# Editing a minibinder against a carboxypeptidase regulatory-like domain

The target is a carboxypeptidase regulatory-like domain-containing protein from Planctomycetaceae.

Target sequence: MKLQSYRVHFVLCILLVGMTGCGGANAKESLPETVPVSGIVTMNGTPLVSATVTFVPQGATKGVECVGVTDETGKYTLKQVRGAEGAPPGDYRVVINHFIKADGTPIKIDGTEAPANLGADESLPPIYSSFTDSKLSAKVSQAGGDFPFELKGKKK

Starting binder, the first reference: SELEETLEEVEKIRQHMENAIFYFAVKNGYSPQEFQMMLDILEEFDNELREDIREYFEELENQ

The predicted pose of the binder on its target:
């Protein structure tokens, strides 16, 4: 009973927000200039491979979210969504997602399918992985820079 | 406990919903402020859901 009610409520909420923001792409005709941003992500000292790193603008920071996916060495390089590589200078909340399929393999979040459609679940704690609860941040200067993230958690 | 296991499943659902909202916002070109508004709605829903779950298990203990 409640599960079906929550599915209807969730779909309704998404539709309502979608309707109010239907012209969002047209409201942002240009994106601000970016500076180079990269870094390495580790979990308990081990490179975190195929993790998605998202910089979410905070406060007066201009632009849109910037995303990078870590490689085999745990290195990511940011690209502003629909924009140039890097990120505009400013303050960011940082979110790191690492979705793992039931067989233990990570997925790459490339925007083609949602993790749920691939049977993958978030493996990182919400203090790193939640767009609402993440405690990670970055201050990007005009020079750009290297922003490593050394995550800690339950060992596997 | 059954309560703890249920709340763990709710947390998985919340993480999936947050990611779905992010992909939806990116695909449709919404601003970071519009994305934050979607997250605020999800947070309210999540709080209500967890409260309802706790009340449900409390009612079971009283039967």
């Amino acid at each position: 009973m409640k599960l079906q009610s929550y599915r209807v409520h969730f779909v309704l909420c998404i539709l309502l927000v979608g309707m109010t923001g239907c012209g969002g792409a047209n409201a942002k005709e240009s994106l601000p200039e970016t500076v180079p941003v990269s870094g390495i992500v580790t979990m308990n000292g081990t490179p975190l491979v195929s993790a998605t790193v998202t910089f979410v603008p905070q406060g007066a920071t201009k632009g849109v979210e910037c995303v990078g996916v870590t490689d085999e060495t745990g290195k990511y390089t940011l690209k502003q969504v629909r924009g140039a590589e890097g990120a505009p200078p400013g303050d960011y909340r940082v979110v790191i997602n690492h979705f793992i399929k039931a067989d233990g393999t990570p997925i790459k979040i490339d925007g083609t399918e949602a993790p749920a459609n691939l049977g993958a679940d978030e493996s990182l704690p919400p203090i790193y992985s939640s767009f609402t609860d993440s405690k990670l941040s970055a201050k990007v200067s005009q020079a750009g820079g290297d922003f490593p993230f050394e995550l800690k958690g339950k060992k596997k | 406990s059954e309560l703890e296991e249920t709340l763990e499943e709710v947390e998985k659902i919340r993480q999936h919903m947050e990611n779905a909202i992010f992909y939806f916002a990116v695909k449709n070109g919404y601003s970071p402020q519009e994305f934050q508004m979607m997250l605020d709605i999800l947070e309210e829903f999540d709080n209500e859901l967890r409260e309802d779950i706790r009340e449900y298990f409390e009612e079971l203990e009283n039967q």

Every structure and change in binding described here is a computer model's prediction, not a measurement.

## 1. p.Leu39Lys

Leu39, in the binder's second helix, rests against the target's Phe131. Can lysine do the same job?

The candidate ranks far lower, and the model cannot place it reliably on the target. A charged side chain is probably a poor substitute for a compact hydrocarbon beside this aromatic ring.

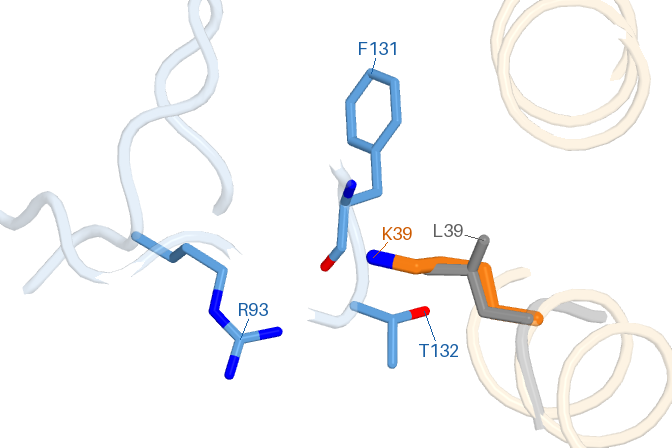
p.Leu39Lys laid onto the reference pose near target Arg93, Phe131 and Thr132, with the old side chain gray, the new one orange and target residues blue. Only one of the repeated predictions is pictured each time, with dashes for its possible hydrogen bonds; the text goes by what most predictions agree on, which may be fewer bonds.

## 2. p.Tyr30Ile and p.Leu39Asn

Tyr30, in the binder's connecting loop, touches target Gly21 and Gly24 and hydrogen-bonds to the Gly21 backbone. What happens when it becomes isoleucine while Leu39, against target Phe131, becomes asparagine?

The pair comes out far behind in the prediction, with no dependable pose. Putting another polar residue at position 39 is a plausible cause, but the two edits cannot be separated.

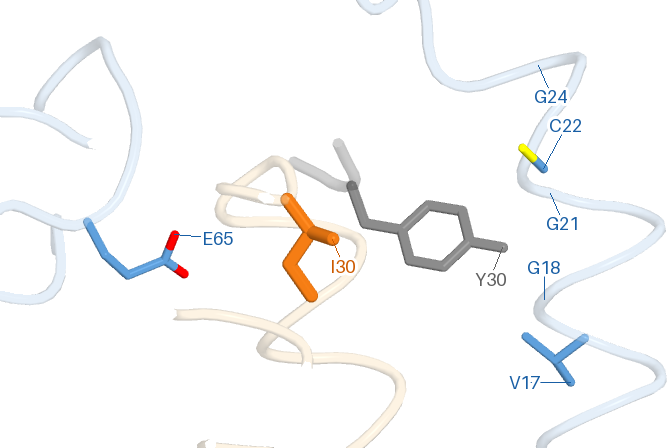
p.Tyr30Ile near target Val17, Gly18, Gly21 and Gly24.

## 3. p.Ile41Leu

Ile41, in the binder's second helix, has no consistent contact with the target. Does swapping it for its isomer matter?

It does: the candidate ranks worse. Leu41 makes no lasting contact either, but binder Tyr30 loses target Gly21 and binder Phe45 loses target His9. The effect seems indirect, perhaps through altered helix packing.

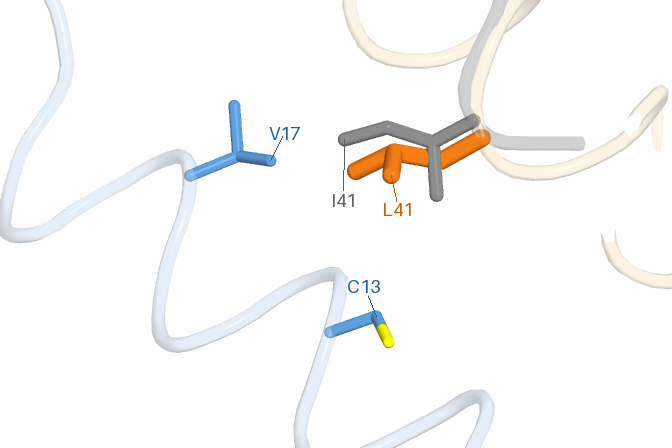
p.Ile41Leu near target Cys13 and Val17.

## 4. p.Phe35Tyr

Phe35, in the binder's second helix, also lies against target Phe131. Is there room for a hydroxyl on its ring?

This candidate underperforms badly in silico, and its placement becomes uncertain. The site probably needs a wholly nonpolar ring, since burying a hydroxyl without a partner is costly.

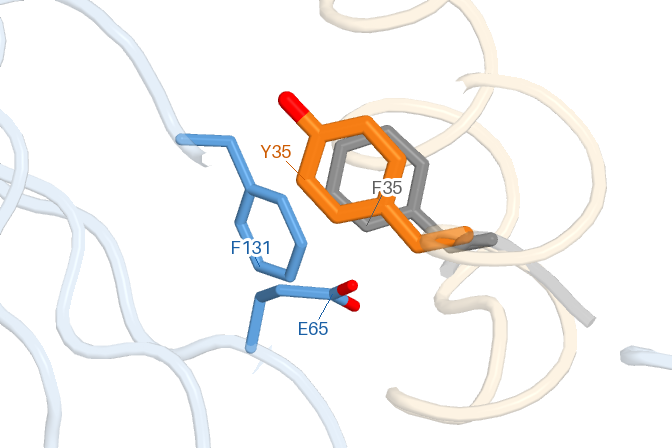
p.Phe35Tyr with target Glu65 and Phe131.

## 5. p.Ser31Trp

Ser31 sits in the binder's loop without regularly touching the target. What does a large aromatic residue do here?

It ranks far worse and leaves no convincing pose. No lost contact explains this. Serine often caps the start of a helix, so tryptophan may disturb the turn, or it may simply be too bulky.

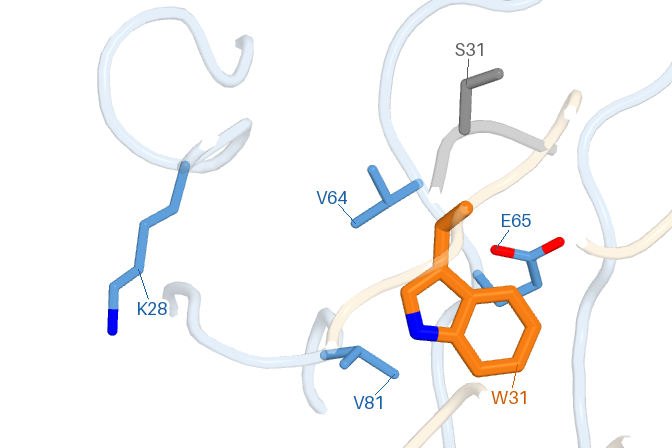
p.Ser31Trp near target Lys28, Val64, Glu65 and Val81.

## 6. p.Lys27Arg and p.Ile41Phe

Neither Lys27, in the binder's first helix, nor Ile41, in its second, keeps a contact with the target. How do arginine and phenylalanine fare together?

The candidate ranks higher and becomes the reference. Arg27 hydrogen-bonds to the backbone of target Thr112, while Phe41 has no stable contact. Binder His16 loses target Phe99, and binder Phe45 loses target His9. Arginine's reach and multiple hydrogen-bond donors may suit the target's loop, but neither edit can be credited alone.

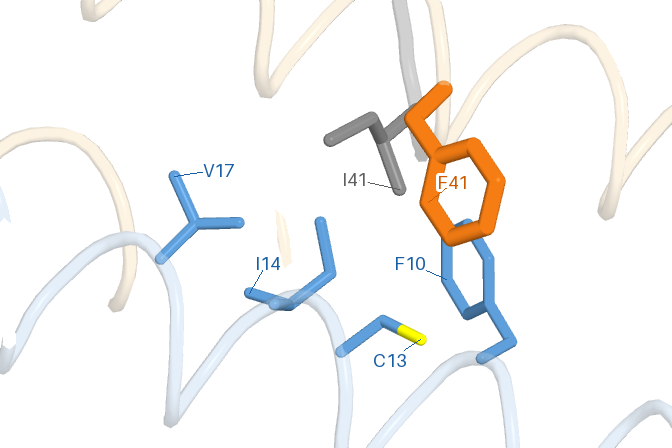
p.Ile41Phe near target Phe10, Cys13, Ile14 and Val17.

## 7. p.Glu11Asp

Glu11, in the binder's first helix, only grazes target Pro126. What follows from shortening it by one carbon?

The candidate ranks about level, so the reference stays. Asp11 holds no target contact. Binder Arg14 trades its bonds to target Ser130 and Asp133 for one to Thr132, which binder Glu43 stops touching. This polar edge appears able to rearrange at little cost.

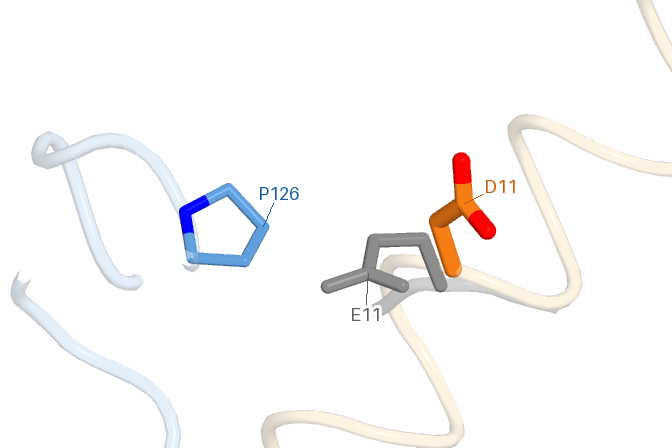
p.Glu11Asp near target Pro126.

## 8. p.His16Val

His16, in the binder's first helix, touches target Ala116 and hydrogen-bonds to Asp121. Can valine stand in?

The candidate falls far behind in the prediction and has no reliable pose. Valine's side chain cannot donate a hydrogen bond and is shorter, so it likely loses both the polar link and the fit of the ring.

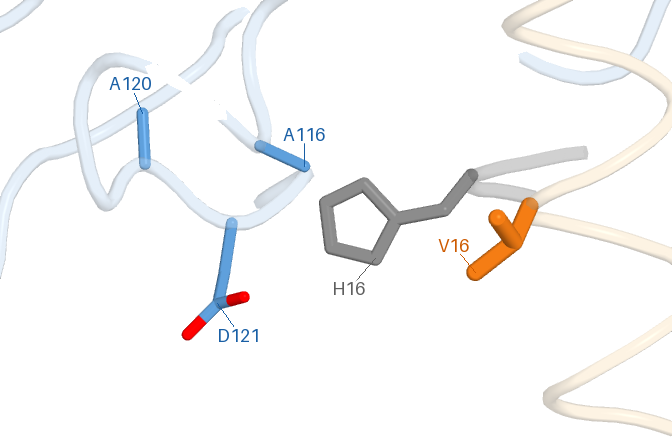
p.His16Val with target Ala116, Ala120 and Asp121.

## 9. p.Asn19Met

Asn19, in the binder's first helix, lies against target Phe99 and Pro115. How does a longer, nonpolar side chain compare?

It outperforms the reference in silico and takes its place. Met19 keeps both contacts and also reaches target Asn97, Ile109 and Phe131. Binder His16 regains target Phe99, binder Phe41 meets target Val17, and binder Tyr23 exchanges target Pro115 for a bond to the Glu113 backbone. Flexible methionine probably fills a largely hydrophobic hollow that asparagine leaves partly empty.

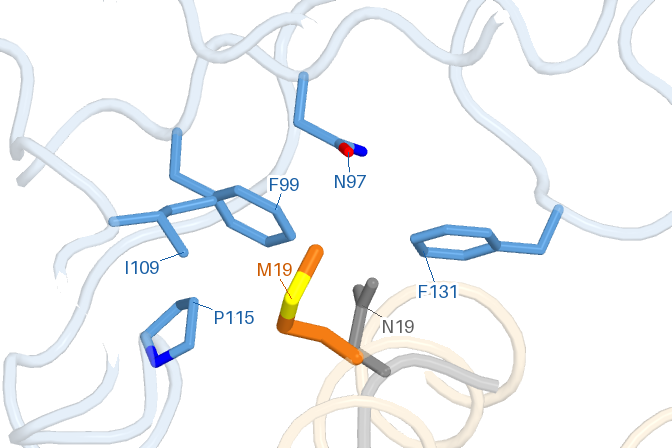
p.Asn19Met among target Asn97, Phe99, Ile109, Pro115 and Phe131.

## 10. p.His16Asp and p.Phe35Pro

Binder His16 now touches target Phe99, Pro115 and Ala116 and hydrogen-bonds to Asp121 and the Ala120 backbone, while binder Phe35 rests on target Phe131. What do aspartate and proline do in their places?

Together they rank far lower, and the model finds no trustworthy arrangement. Either could be responsible: aspartate would face the like charge of target Asp121, and proline removes the aromatic ring and tends to break helices.

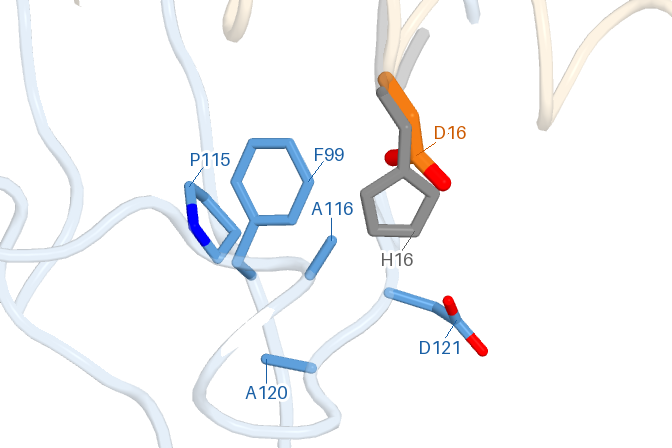
p.His16Asp laid onto the reference pose, with target Phe99, Pro115, Ala116, Ala120 and Asp121.

## 11. p.Gln15His

Gln15, in the binder's first helix, leans on target Glu122. How does histidine serve here?

The candidate ranks worse, even though His15 keeps Glu122 and adds target Phe99, Ser129 and Ser130. New contacts also appear at binder Tyr30 and Asp52. However, binder Arg14 loses its bonds to target Ser130 and Asp133, and binder Glu18 loses its bond to target Thr132. The ring may crowd this network. Since the same Arg14 bonds vanish harmlessly in candidate 7, the Glu18 loss may matter more.

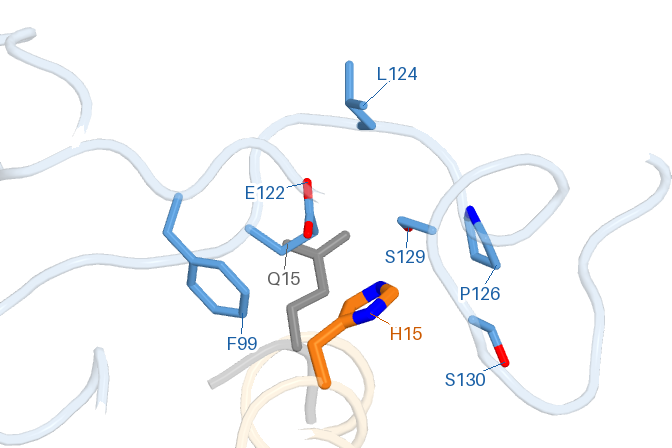
p.Gln15His with target Phe99, Glu122, Ser129 and Ser130.

## 12. p.Tyr30Phe

In the current reference, the binder's loop residue Tyr30 just brushes target Gly18. Does its hydroxyl count?

The ranking is essentially unchanged, and the edit is not carried forward. Phe30 settles against target Gly21, and the hydroxyl appears dispensable.

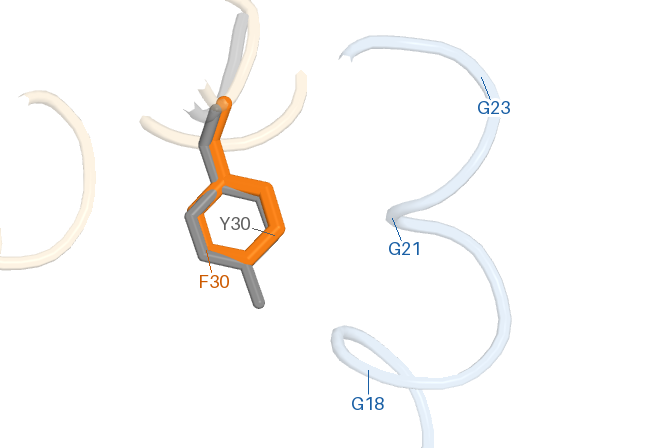
p.Tyr30Phe near target Gly18, Gly21 and Gly23.

## 13. p.Lys12Tyr

Lys12, in the binder's first helix, makes only slight contact with target Asp121. What does tyrosine change?

The candidate ranks far worse. Tyr12 both touches and hydrogen-bonds to Asp121, but the binder shifts. Its Gln15 loses target Glu122, and its His16 loses target Phe99 and the Ala120 backbone. Those losses, and perhaps the missing positive charge, seem to outweigh the new bond and small gains at binder Tyr23 and Pro32.

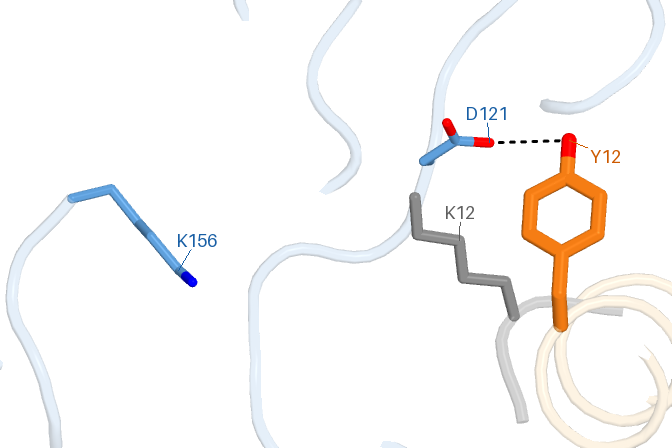
p.Lys12Tyr with target Asp121 and Lys156.

## 14. p.Glu18Asn

Glu18, in the binder's first helix, lies along target Ser130 and Phe131 and hydrogen-bonds to Ser130, Thr132 and the Phe131 backbone. Can asparagine fill that role?

It underperforms by a wide margin in silico, with no settled pose. Shorter and uncharged, asparagine probably cannot accept the set of hydrogen bonds this target loop offers to a carboxylate.

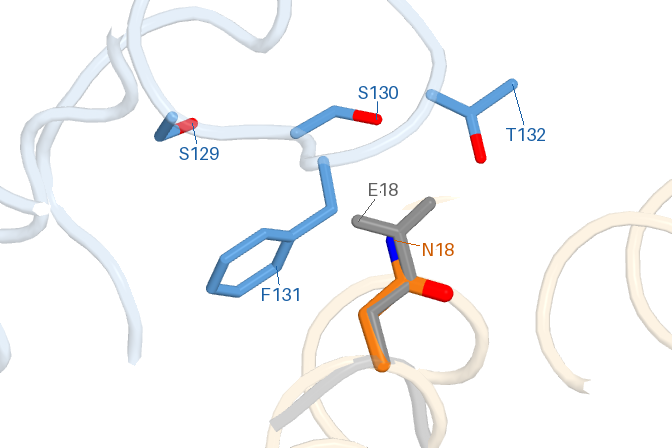
p.Glu18Asn laid onto the reference pose, with target Ser129, Ser130, Phe131 and Thr132.

## 15. p.Met17Leu

Met17, in the binder's first helix, contacts target Phe10. How does branched leucine compare?

The two rank about the same, and methionine stays. Leu17 keeps the Phe10 contact, and binder Tyr23 picks up target Pro115. Either medium-sized hydrophobic residue seems adequate.

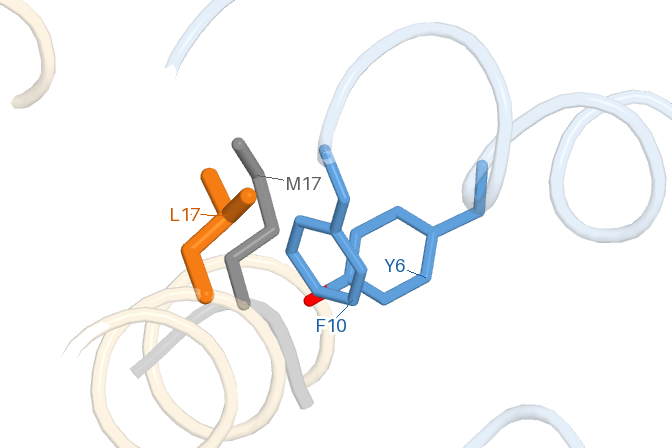
p.Met17Leu with target Tyr6 and Phe10.

## 16. p.Leu39Phe and p.Leu42Ile

In the binder's second helix, Leu39 meets target Phe131 and Leu42 meets target Phe10. What if both change shape while staying hydrophobic?

The candidate comes out far behind in the prediction and cannot be placed with confidence. Phenylalanine may overfill position 39, or isoleucine's branching near the backbone may fit poorly at 42. The pairing leaves open which matters.

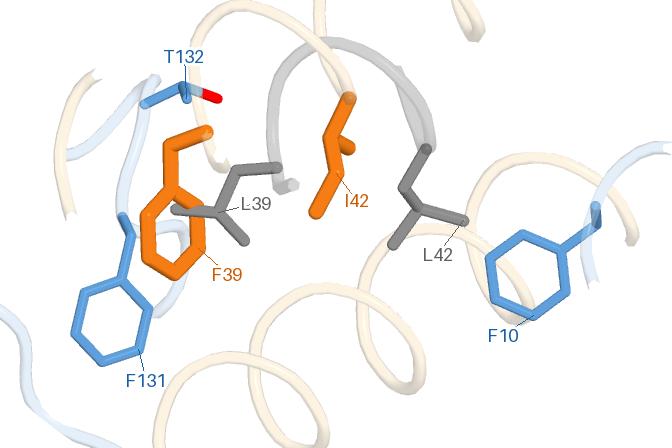
p.Leu39Phe and p.Leu42Ile with target Phe10, Phe131 and Thr132.

## 17. p.Glu43Trp

Glu43, in the binder's second helix, touches target Thr132 and sits near the like charge of Asp133. What does an uncharged tryptophan bring?

It ranks lower. Trp43 keeps Thr132, and binder Gln15 and Tyr30 gain hydrogen bonds. However, binder Met19 loses target Ile109, binder Phe41 loses target Val17, and binder Glu11 now lies near target Asp133. The bulky ring may unsettle the wider fit.

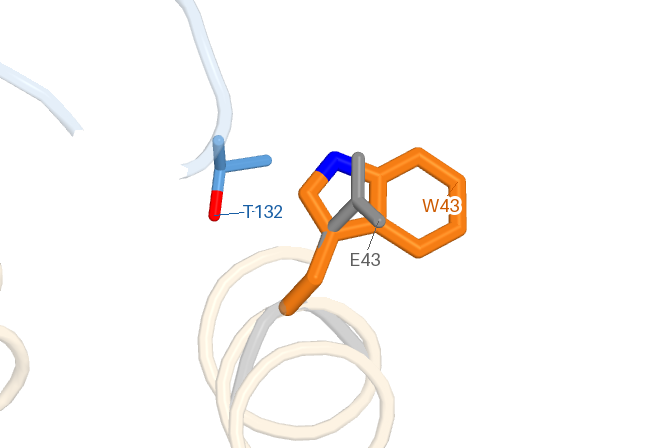
p.Glu43Trp beside target Thr132.

## 18. p.Tyr23Met

Tyr23, in the binder's first helix, touches target Ile109, Gly111, Glu113 and Ala114 and hydrogen-bonds to the Glu113 backbone. How does methionine fare against this loop?

The candidate ranks better and becomes the reference. Met23 keeps Ile109, Gly111 and Ala114 but gives up Glu113, while binder Pro32 gains target Glu65. The local contacts alone do not explain the gain, though a slimmer, flexible side chain may sit more comfortably against the loop.

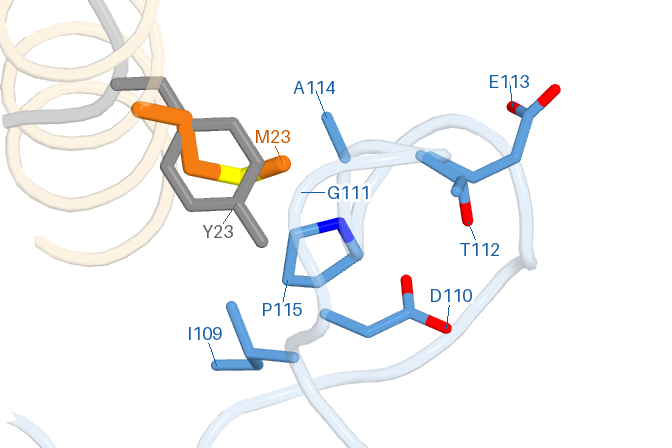
p.Tyr23Met beside the target stretch from Ile109 to Pro115.

## 19. p.Glu43Trp

With Met23 in place, binder Glu43 still touches target Thr132 near Asp133. How does tryptophan do in this setting?

Once more it underperforms in silico, and the reference is kept. Trp43 retains Thr132, while binder Phe45 and Leu49 gain target Phe10 and Tyr6. The losses seen in candidate 17 do not recur, so contacts do not account for the repeated result. This polar spot may simply suit a large aromatic residue poorly.

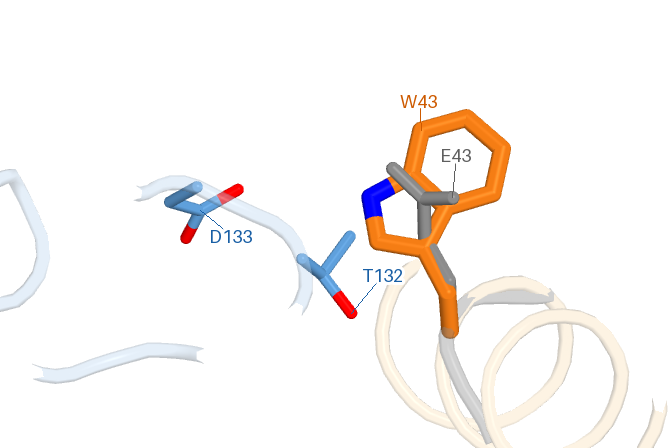
p.Glu43Trp with target Thr132 and Asp133, the earlier binder laid onto the new pose.

## What the target wants

Candidate 18 is the best design, carrying p.Asn19Met, p.Tyr23Met, p.Lys27Arg and p.Ile41Phe. It ranks far higher than the starting binder, and its interface is predicted with confidence.

Final binder: SELEETLEEVEKIRQHMEMAIFMFAVRNGYSPQEFQMMLDFLEEFDNELREDIREYFEELENQ

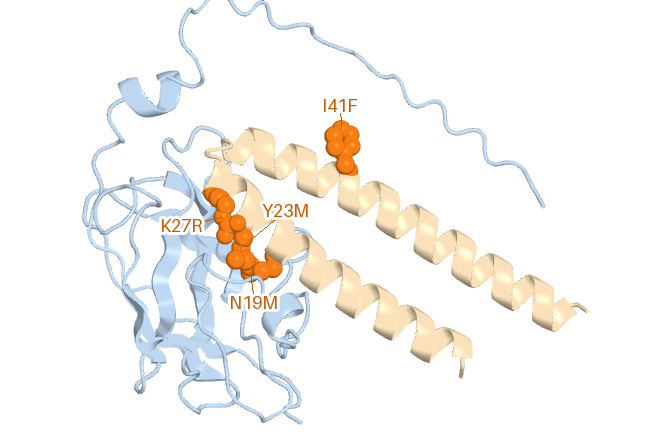
The final complex, with the target pale blue, the binder pale orange and side chains that differ from the start as orange spheres.

The predictions favor a hydrophobic cluster around target Phe131, made of binder Phe35, Leu39 and the untested Phe22. Beside it, they favor flexible methionines at binder positions 19 and 23, against the target surface formed by Phe99, Ile109, Ala114 and Pro115.

Two polar binder residues appear to anchor this packing: His16, bonded to target Asp121 and the Ala120 backbone, and Glu18, bonded to the target loop from Ser130 to Thr132. Binder Arg27, which in the final model reaches the target backbone at Gly111, is favored together with Phe41, though their separate contributions are unknown. Binder positions 11, 17 and 30 accept the conservative swaps tried.

The predictions disfavor adding charge or polarity at binder positions 35 and 39, shortening the anchors at 16 and 18, placing leucine at 41, and introducing the rings tried at 12, 15, 31 and 43. Extra contacts do not guarantee tighter predicted binding, especially when they displace the bonds that position the first helix.